A surface that mixes charged side chains, exposed hydrophobic groups and open backbone is awkward to bind, because a partner must make up for the water it strips from every polar group it buries. Here that surface belongs to archaeal large ribosomal subunit protein eL33, and the binder is an antibody Fv.

Target sequence: MKGIILNYARGKHNQRNHHMLIEIEGVKSREEASRFIGRKVIWKSKTGKKIMGKIVKPHGEKGVVRARFDIGLPGQALGDEVLIR

Starting design: VH: EVQLVQSGAEVKKPGESLKISCKGSGYNVKTSRLSWVRQMPGKGLEWMGFIIFSRNTANYAPSFQGQVTISADKSISTAYLQWSSLKASDTAMYYCARLRFRGPKGPDYSWGQGTLVTVSS VL: DIQMTQSPSSLSASVGDRVTITCRASQSVDDYLAWYQQKPGKAPKLLIYAASSLLSGVPSRFSGSGSGTDFTLTISSLQPEDFATYYCQQLDDLPFTFGQGTKVEIK

This is the structural model for those sequences.
């Protein structure tokens, strides 16, 4: 299952946030998104570095989720695919 | 091979509106991130913001927030940079650029050829 | 915003010289740093990504090093086609700021 990183899930910018908004392939409602709570997400850089995270809750009504990553993702990860297990 | 082709040069007066385009080919639009970069005459590069095509989601540098609109039409692989009211200080070269770090052979990247915008009284 | 400061602003060098350009970030950007070359009237070209990864097709005389706040672009033996302006850009946090540029001129 794949997702796309949309943005940081934060307002202010003191430090790189561990929370990201993710669009999940084929998921279009909050109800569908809720079924992914607790699933692992993996961002893999071009050099093979893996950063792991977990889906923690739905965000909004259109199937976007909030995931918390173990390490804050770099800005260059915005628009990248993630693997959802 | 990724190619970005920008719309042609523009000569405008202060207060006029303008929408310039950047059409891409040879890449997966669904996972694409496209930046706009300004270069004022004789000056360096300034990152203005980017668009994520999948949700038409724009992110702006603070100094450009509210000054321009970044948008996209996924169906024709085209991103846009738009002003509602141009100022003389908007005179610059504008580039669209893609830098993608996911791929089997290294980052997929490309820069458009640039669109010169001249705003004079 | 993360400020990127390049040094020097300009330099003059001869063909065959070793050229070193530095880029300093106002806070750590880990290795999320790119180097670009721009010739007059042309769009920039990517040389180095992830601070030290050479883009395929870029001559091996170009190398990048550093992490955190201090980064270096090195041209081991300057060639005539290397006279250009060089920019760093951080890609760690929004906005993705560029350095002010370093112009490399022929002596």

All structures and binding outcomes here are computational estimates, and none has been measured. Numbering runs sequentially along each chain. Binder residues are marked heavy or light, and unmarked residues belong to the target.

## Variant 1

Heavy N59D + heavy G106A + light F96Y. Predicted verdict: loss. The swaps sit in CDR-H2, CDR-H3 and CDR-L3, respectively. Neither the start nor this variant docks reliably, so contacts cannot explain the result.

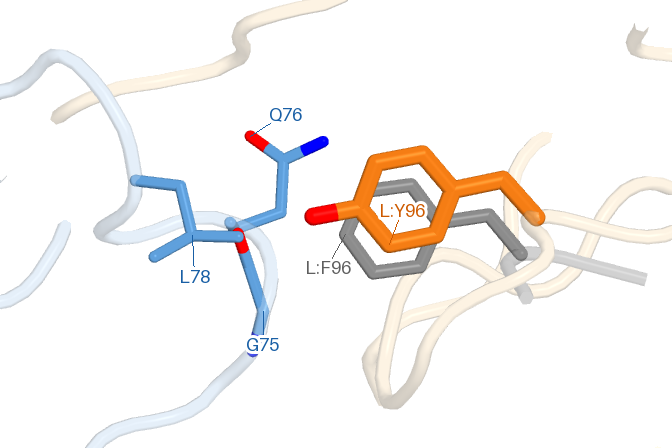
Light F96Y near target Gly75, Gln76 and Leu78, with the old side chain gray, the new one orange and target residues blue. Only one of the repeated predictions is pictured each time, with dashes for its possible hydrogen bonds; the discussion ignores those that don't recur across predictions.

## Variant 2

Light F96Y alone is expected to weaken the complex. The added hydroxyl is thus unfavorable by itself, though without a trustworthy pose the reason is unclear. The start remains the running best.

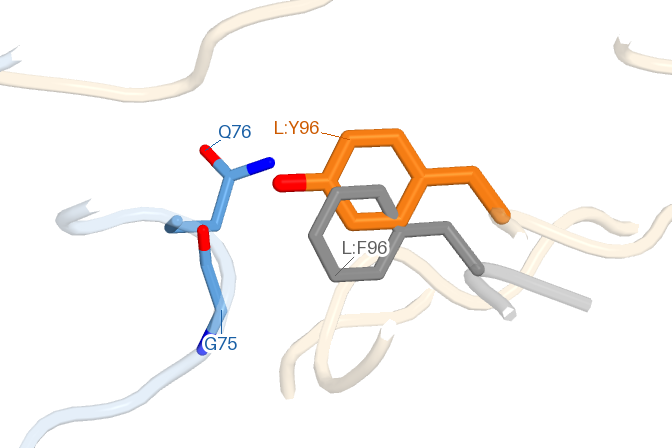
Light F96Y beside target Gly75 and Gln76.

## Variant 3

The light D93E variant is predicted to engage the target far more strongly than the running best. A defined pose emerges, with light Glu93 in CDR-L3 resting against target Gln15. The charge is unchanged, so the extra methylene probably helps through reach or loop shape. This swap is carried forward.

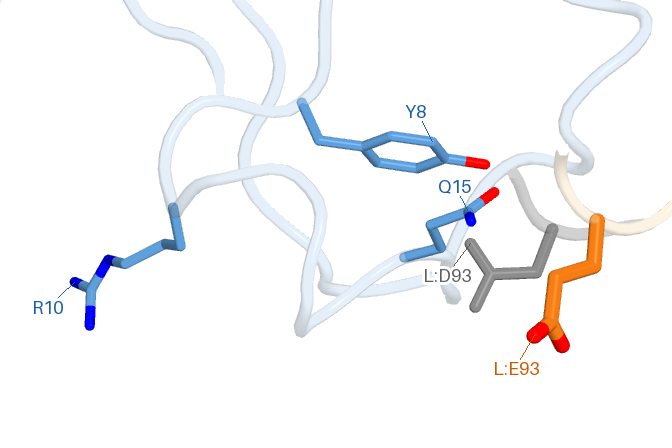
Light D93E with target Tyr8, Arg10 and Gln15.

## Variant 4

Heavy R100P + heavy P104S yields a far looser modelled binder. Neither CDR-H3 residue has a consistent target partner beforehand, yet the docking becomes uncertain. Proline restricts the backbone, so adding one and removing another may reshape the loop.

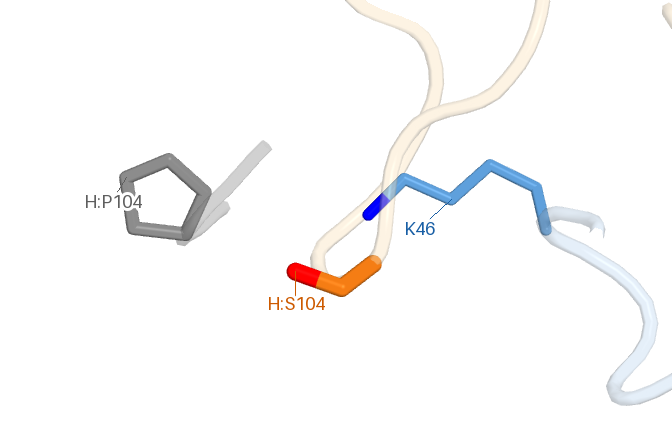
Heavy P104S near target Lys46, with the variant laid onto the earlier design's pose.

## Variant 5

Heavy F101R + heavy P104S improves predicted affinity. Heavy Phe101 lies against target Lys46, whereas the arginine forms a salt bridge with Glu81. Heavy 104 stays off the target. Either leaving the lysine or pairing with the acid could help, though neither swap is isolated. Both are kept, which points to heavy R100P as the likelier problem in variant 4.

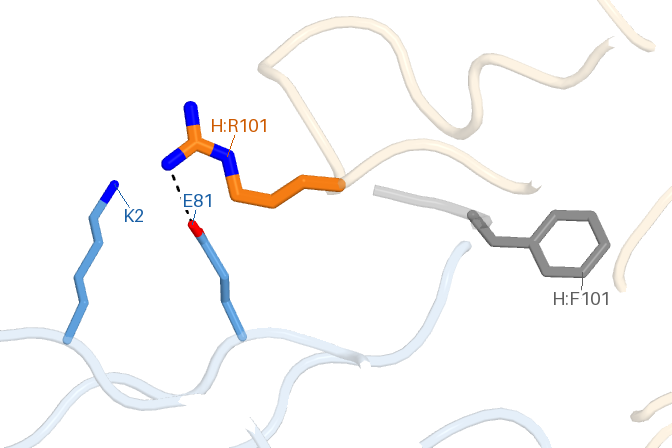
Heavy F101R with target Lys2 and Glu81, the old binder laid onto the new pose.

## Variant 6

For heavy S54R + heavy R101Y, the expectation is weaker binding. In CDR-H2, heavy 54 exchanges its hydrogen bond to target Glu23 for a salt bridge and also meets Ile4. However, heavy Arg55 loses its hydrogen bond to the Lys62 backbone, and heavy Tyr101 leaves Glu81 for Lys46. The adjacent arginines may crowd each other.

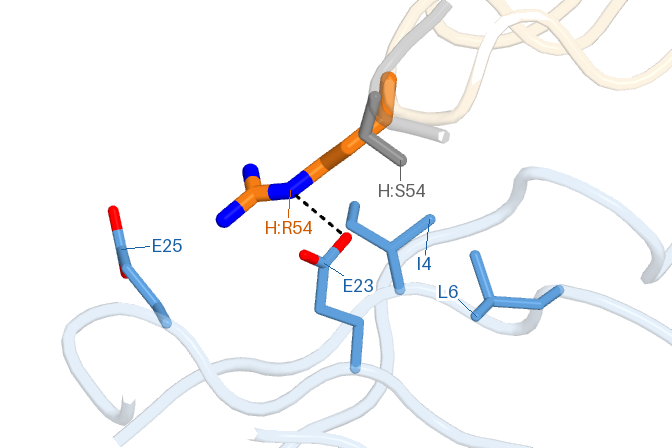
Heavy S54R among target Ile4, Leu6, Glu23 and Glu25.

## Variant 7

Heavy R33I + light Y49G + light L94Y. Computed verdict: large loss. Heavy Arg33 in CDR-H1 hydrogen bonds to the target backbone at Gln76 and Leu78, while isoleucine can only rest against Leu78 and Gly79. Removing the framework ring at light 49 gives up contact with Lys46. Light Tyr94 adds a hydrogen bond to Asn7 and touches Lys12, but heavy Ile52 loses Gly79 and heavy Arg55 loses Lys62. The losses apparently outweigh the additions.

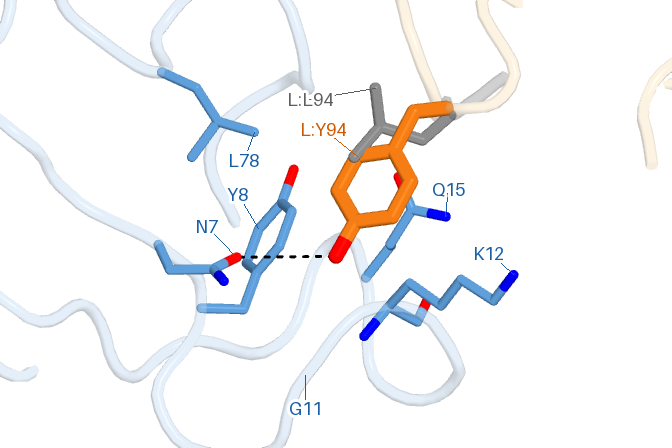
Light L94Y with target Asn7, Lys12, Gln15 and Leu78.

## Variant 8

Heavy S54R + heavy R102Y + light L91G is expected to leave the complex about as stable. Heavy Arg54 again pairs with target Glu23 as heavy Arg55 releases Lys62. Heavy 102 loses only a faint touch on Lys44. Light Gly91 keeps the backbone hydrogen bond with Gln76 without the leucine's packing, and light Leu94 slips off Leu78. The effects may offset one another, and the running best stands.

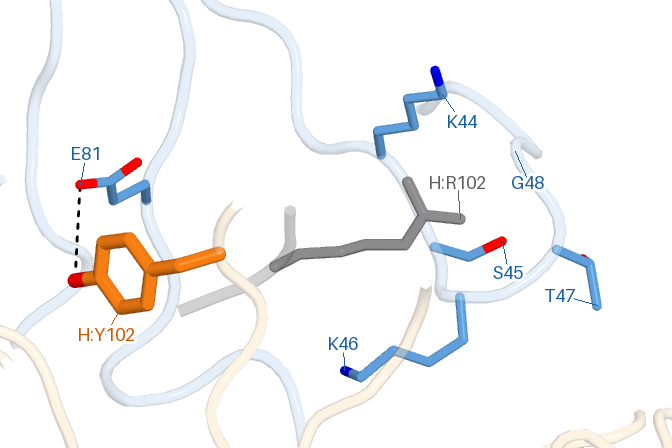
Heavy R102Y near target Lys44, Lys46 and Glu81.

## Variant 9

The heavy S54N + light L91Y + light E93N variant engages the target far less strongly in the prediction. Heavy 54 loses its hydrogen bond to target Glu23, and heavy Arg55 its bond to Lys62. Light 91 and light 93 keep their contacts with Gln76 and Gln15. The weakened CDR-H2 network may contribute, but the contacts do not fully explain so large a drop.

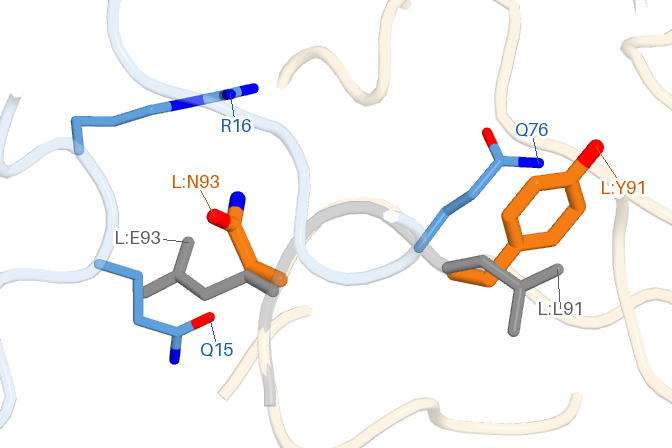
Light L91Y + light E93N with target Gln15, Arg16 and Gln76.

## Variant 10

Heavy R101T + light V29I + light D30N yields a binder predicted to roughly match the running best, and is not carried forward. Salt bridges disappear from heavy 101 to target Glu81 and from light 30, in CDR-L1, to Arg16. Light 29 stays out of contact, while heavy Thr31 settles against Glu81. Neither bridge looks essential, perhaps because water competes well for exposed charges.

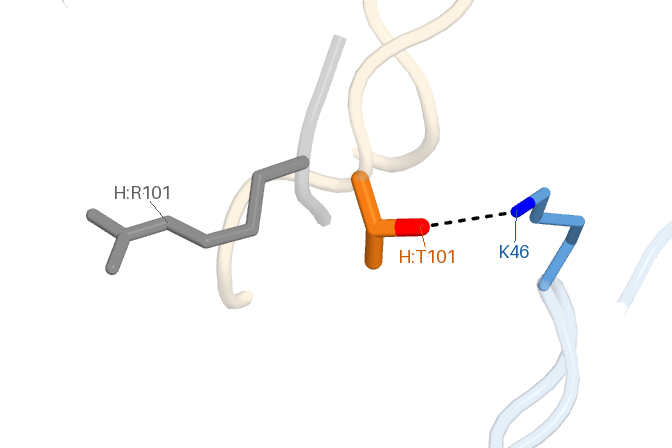
Heavy R101T near target Lys46, the old binder laid onto the new pose.

## Variant 11

Heavy I52L + heavy R55I + light L91F weakens computed affinity. Heavy Leu52 still covers target Leu6 and Gly79, and light Phe91 still holds Gln76. Heavy Ile55 retains Leu6 but cannot reproduce arginine's salt bridge to Glu23 or hydrogen bond to Lys62, which is the likeliest cost.

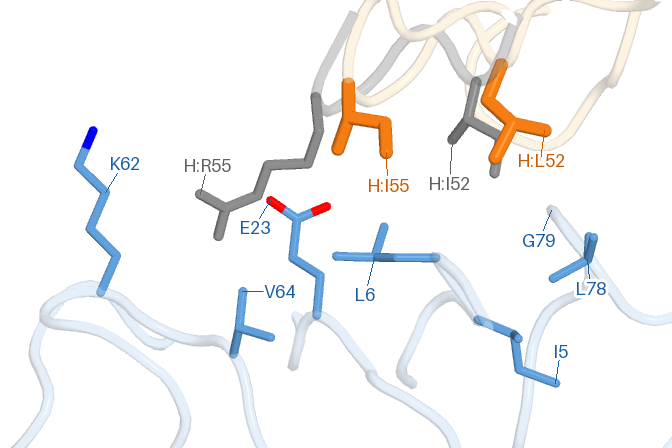
Heavy I52L + heavy R55I with target Leu6, Glu23, Lys62 and Gly79.

## Variant 12

The prediction is that heavy R55I + light Y32T weakens binding. Heavy 55 again loses its polar links to target Glu23 and Lys62. In CDR-L1, the smaller light Thr32 reaches Gln76 but no longer Pro74, a natural partner for an aromatic ring. Either swap could be responsible.

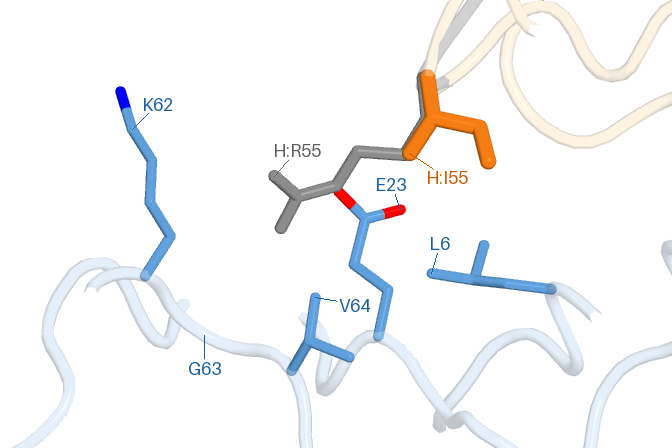
Heavy R55I with target Leu6, Glu23, Lys62 and Val64.

## Variant 13

Heavy R102S + light L91G + light D92G. Predicted verdict: gain. The glycines shed side-chain contacts, including light Asp92's salt bridge to target Arg16, but keep backbone hydrogen bonds with Gln76 and Gly75. Light Phe96 now reaches Gln76, and heavy 102 stops grazing Lys44. A more flexible CDR-L3 may fit this helical stretch better, although light L91G also appears in the neutral variant 8. All three swaps join the running best.

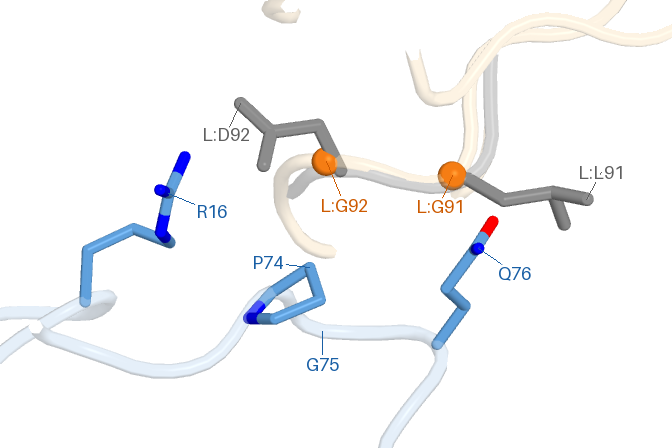
Light D92G + light L91G with target Arg16, Pro74, Gly75 and Gln76.

## Variant 14

Heavy R101E + light G91N + light F96Q is expected to weaken the complex greatly. Light Gln96 abandons the ring's contacts with target Gly75 and Gln76, although light Asn91 adds packing against Gln76. Heavy 101, which by now only grazes Lys44 and Glu81, moves onto Lys46. Heavy Arg33 shifts a backbone bond from Gln76 to Gly75, and heavy Arg100 picks up Gly79 and Asp80. The lost ring and the charge reversal are both plausible causes.

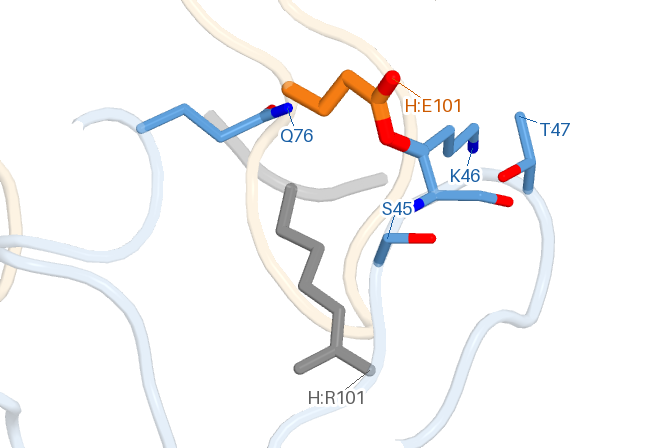
Heavy R101E near target Ser45, Lys46 and Thr47, the old binder laid onto the new pose.

## Variant 15

The heavy R55D + heavy P107W + light G91N variant is modelled as engaging the target far less strongly. Heavy Asp55 loses target Glu23 and Lys62, and probably repels the glutamate. Heavy Trp107 meets Lys46, as the proline does. Light Asn91 adds a hydrogen bond to Gln76 but may displace light Phe96, which loses that residue. A new salt bridge from light Asp31 to target Lys49 does not compensate.

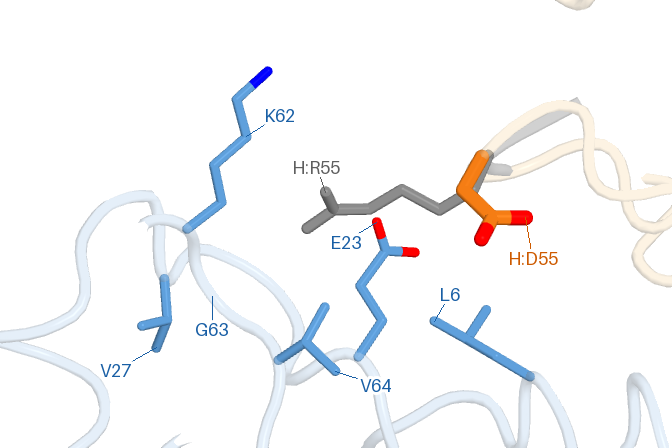
Heavy R55D with target Leu6, Glu23, Val27 and Lys62.

## Variant 16

Heavy T57V + heavy A58I + heavy K105G yields a tighter predicted binder. In CDR-H2, valine replaces threonine's hydroxyl with a methyl and gains contact with target Leu6 and Asn7. Heavy 58 and heavy 105 remain off the target. Better nonpolar coverage of this strand is the simplest reading, though the other swaps could act through loop shape. All three are kept.

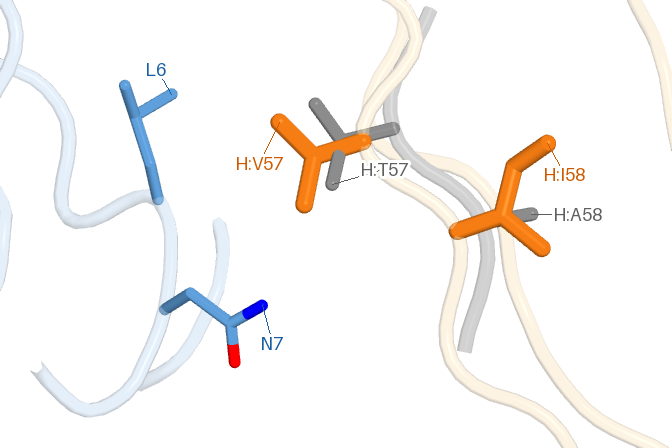
Heavy T57V + heavy A58I beside target Leu6 and Asn7.

## The overall best

Variant 16 is the overall best, with a confidently modelled interface and far better predicted binding than the start. It carries heavy T57V + A58I + F101R + R102S + P104S + K105G and light L91G + D92G + D93E.

Final sequence: VH: EVQLVQSGAEVKKPGESLKISCKGSGYNVKTSRLSWVRQMPGKGLEWMGFIIFSRNVINYAPSFQGQVTISADKSISTAYLQWSSLKASDTAMYYCARLRRSGSGGPDYSWGQGTLVTVSS VL: DIQMTQSPSSLSASVGDRVTITCRASQSVDDYLAWYQQKPGKAPKLLIYAASSLLSGVPSRFSGSGSGTDFTLTISSLQPEDFATYYCQQGGELPFTFGQGTKVEIK

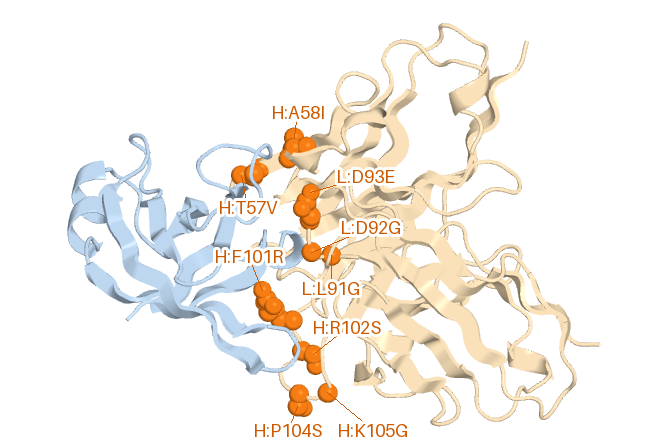
The whole final complex, with the target pale blue, the binder pale orange and side chains that differ from the start as orange spheres.

## What the target wants

The predictions favor a binder that hydrogen bonds to the target backbone from Gly75 to Leu78, using the heavy Arg33 side chain and the backbones of light Gly91 and Gly92. Aromatic rings at light 32 and 96 flank this stretch. Glutamate is strongly preferred to aspartate at light 93, beside Gln15, the only gain traced to a single swap.

They also favor nonpolar side chains at heavy 50, 52 and 57 and light 94 over the patch formed by Leu6, Leu78 and Gly79. Arginine suits heavy 55, where it covers Leu6 while reaching Glu23 and the Lys62 backbone. Heavy Leu99, heavy Pro107, heavy Tyr109 and light Tyr49 surround target Lys46.

The swaps to avoid, mostly judged in combination, are isoleucine or aspartate at heavy 55, isoleucine at heavy 33, proline at heavy 100, and more polar replacements for light Phe96. Salt bridges to Arg16 and Glu81 appear negotiable, and adding a charge pair does not reliably improve predicted binding.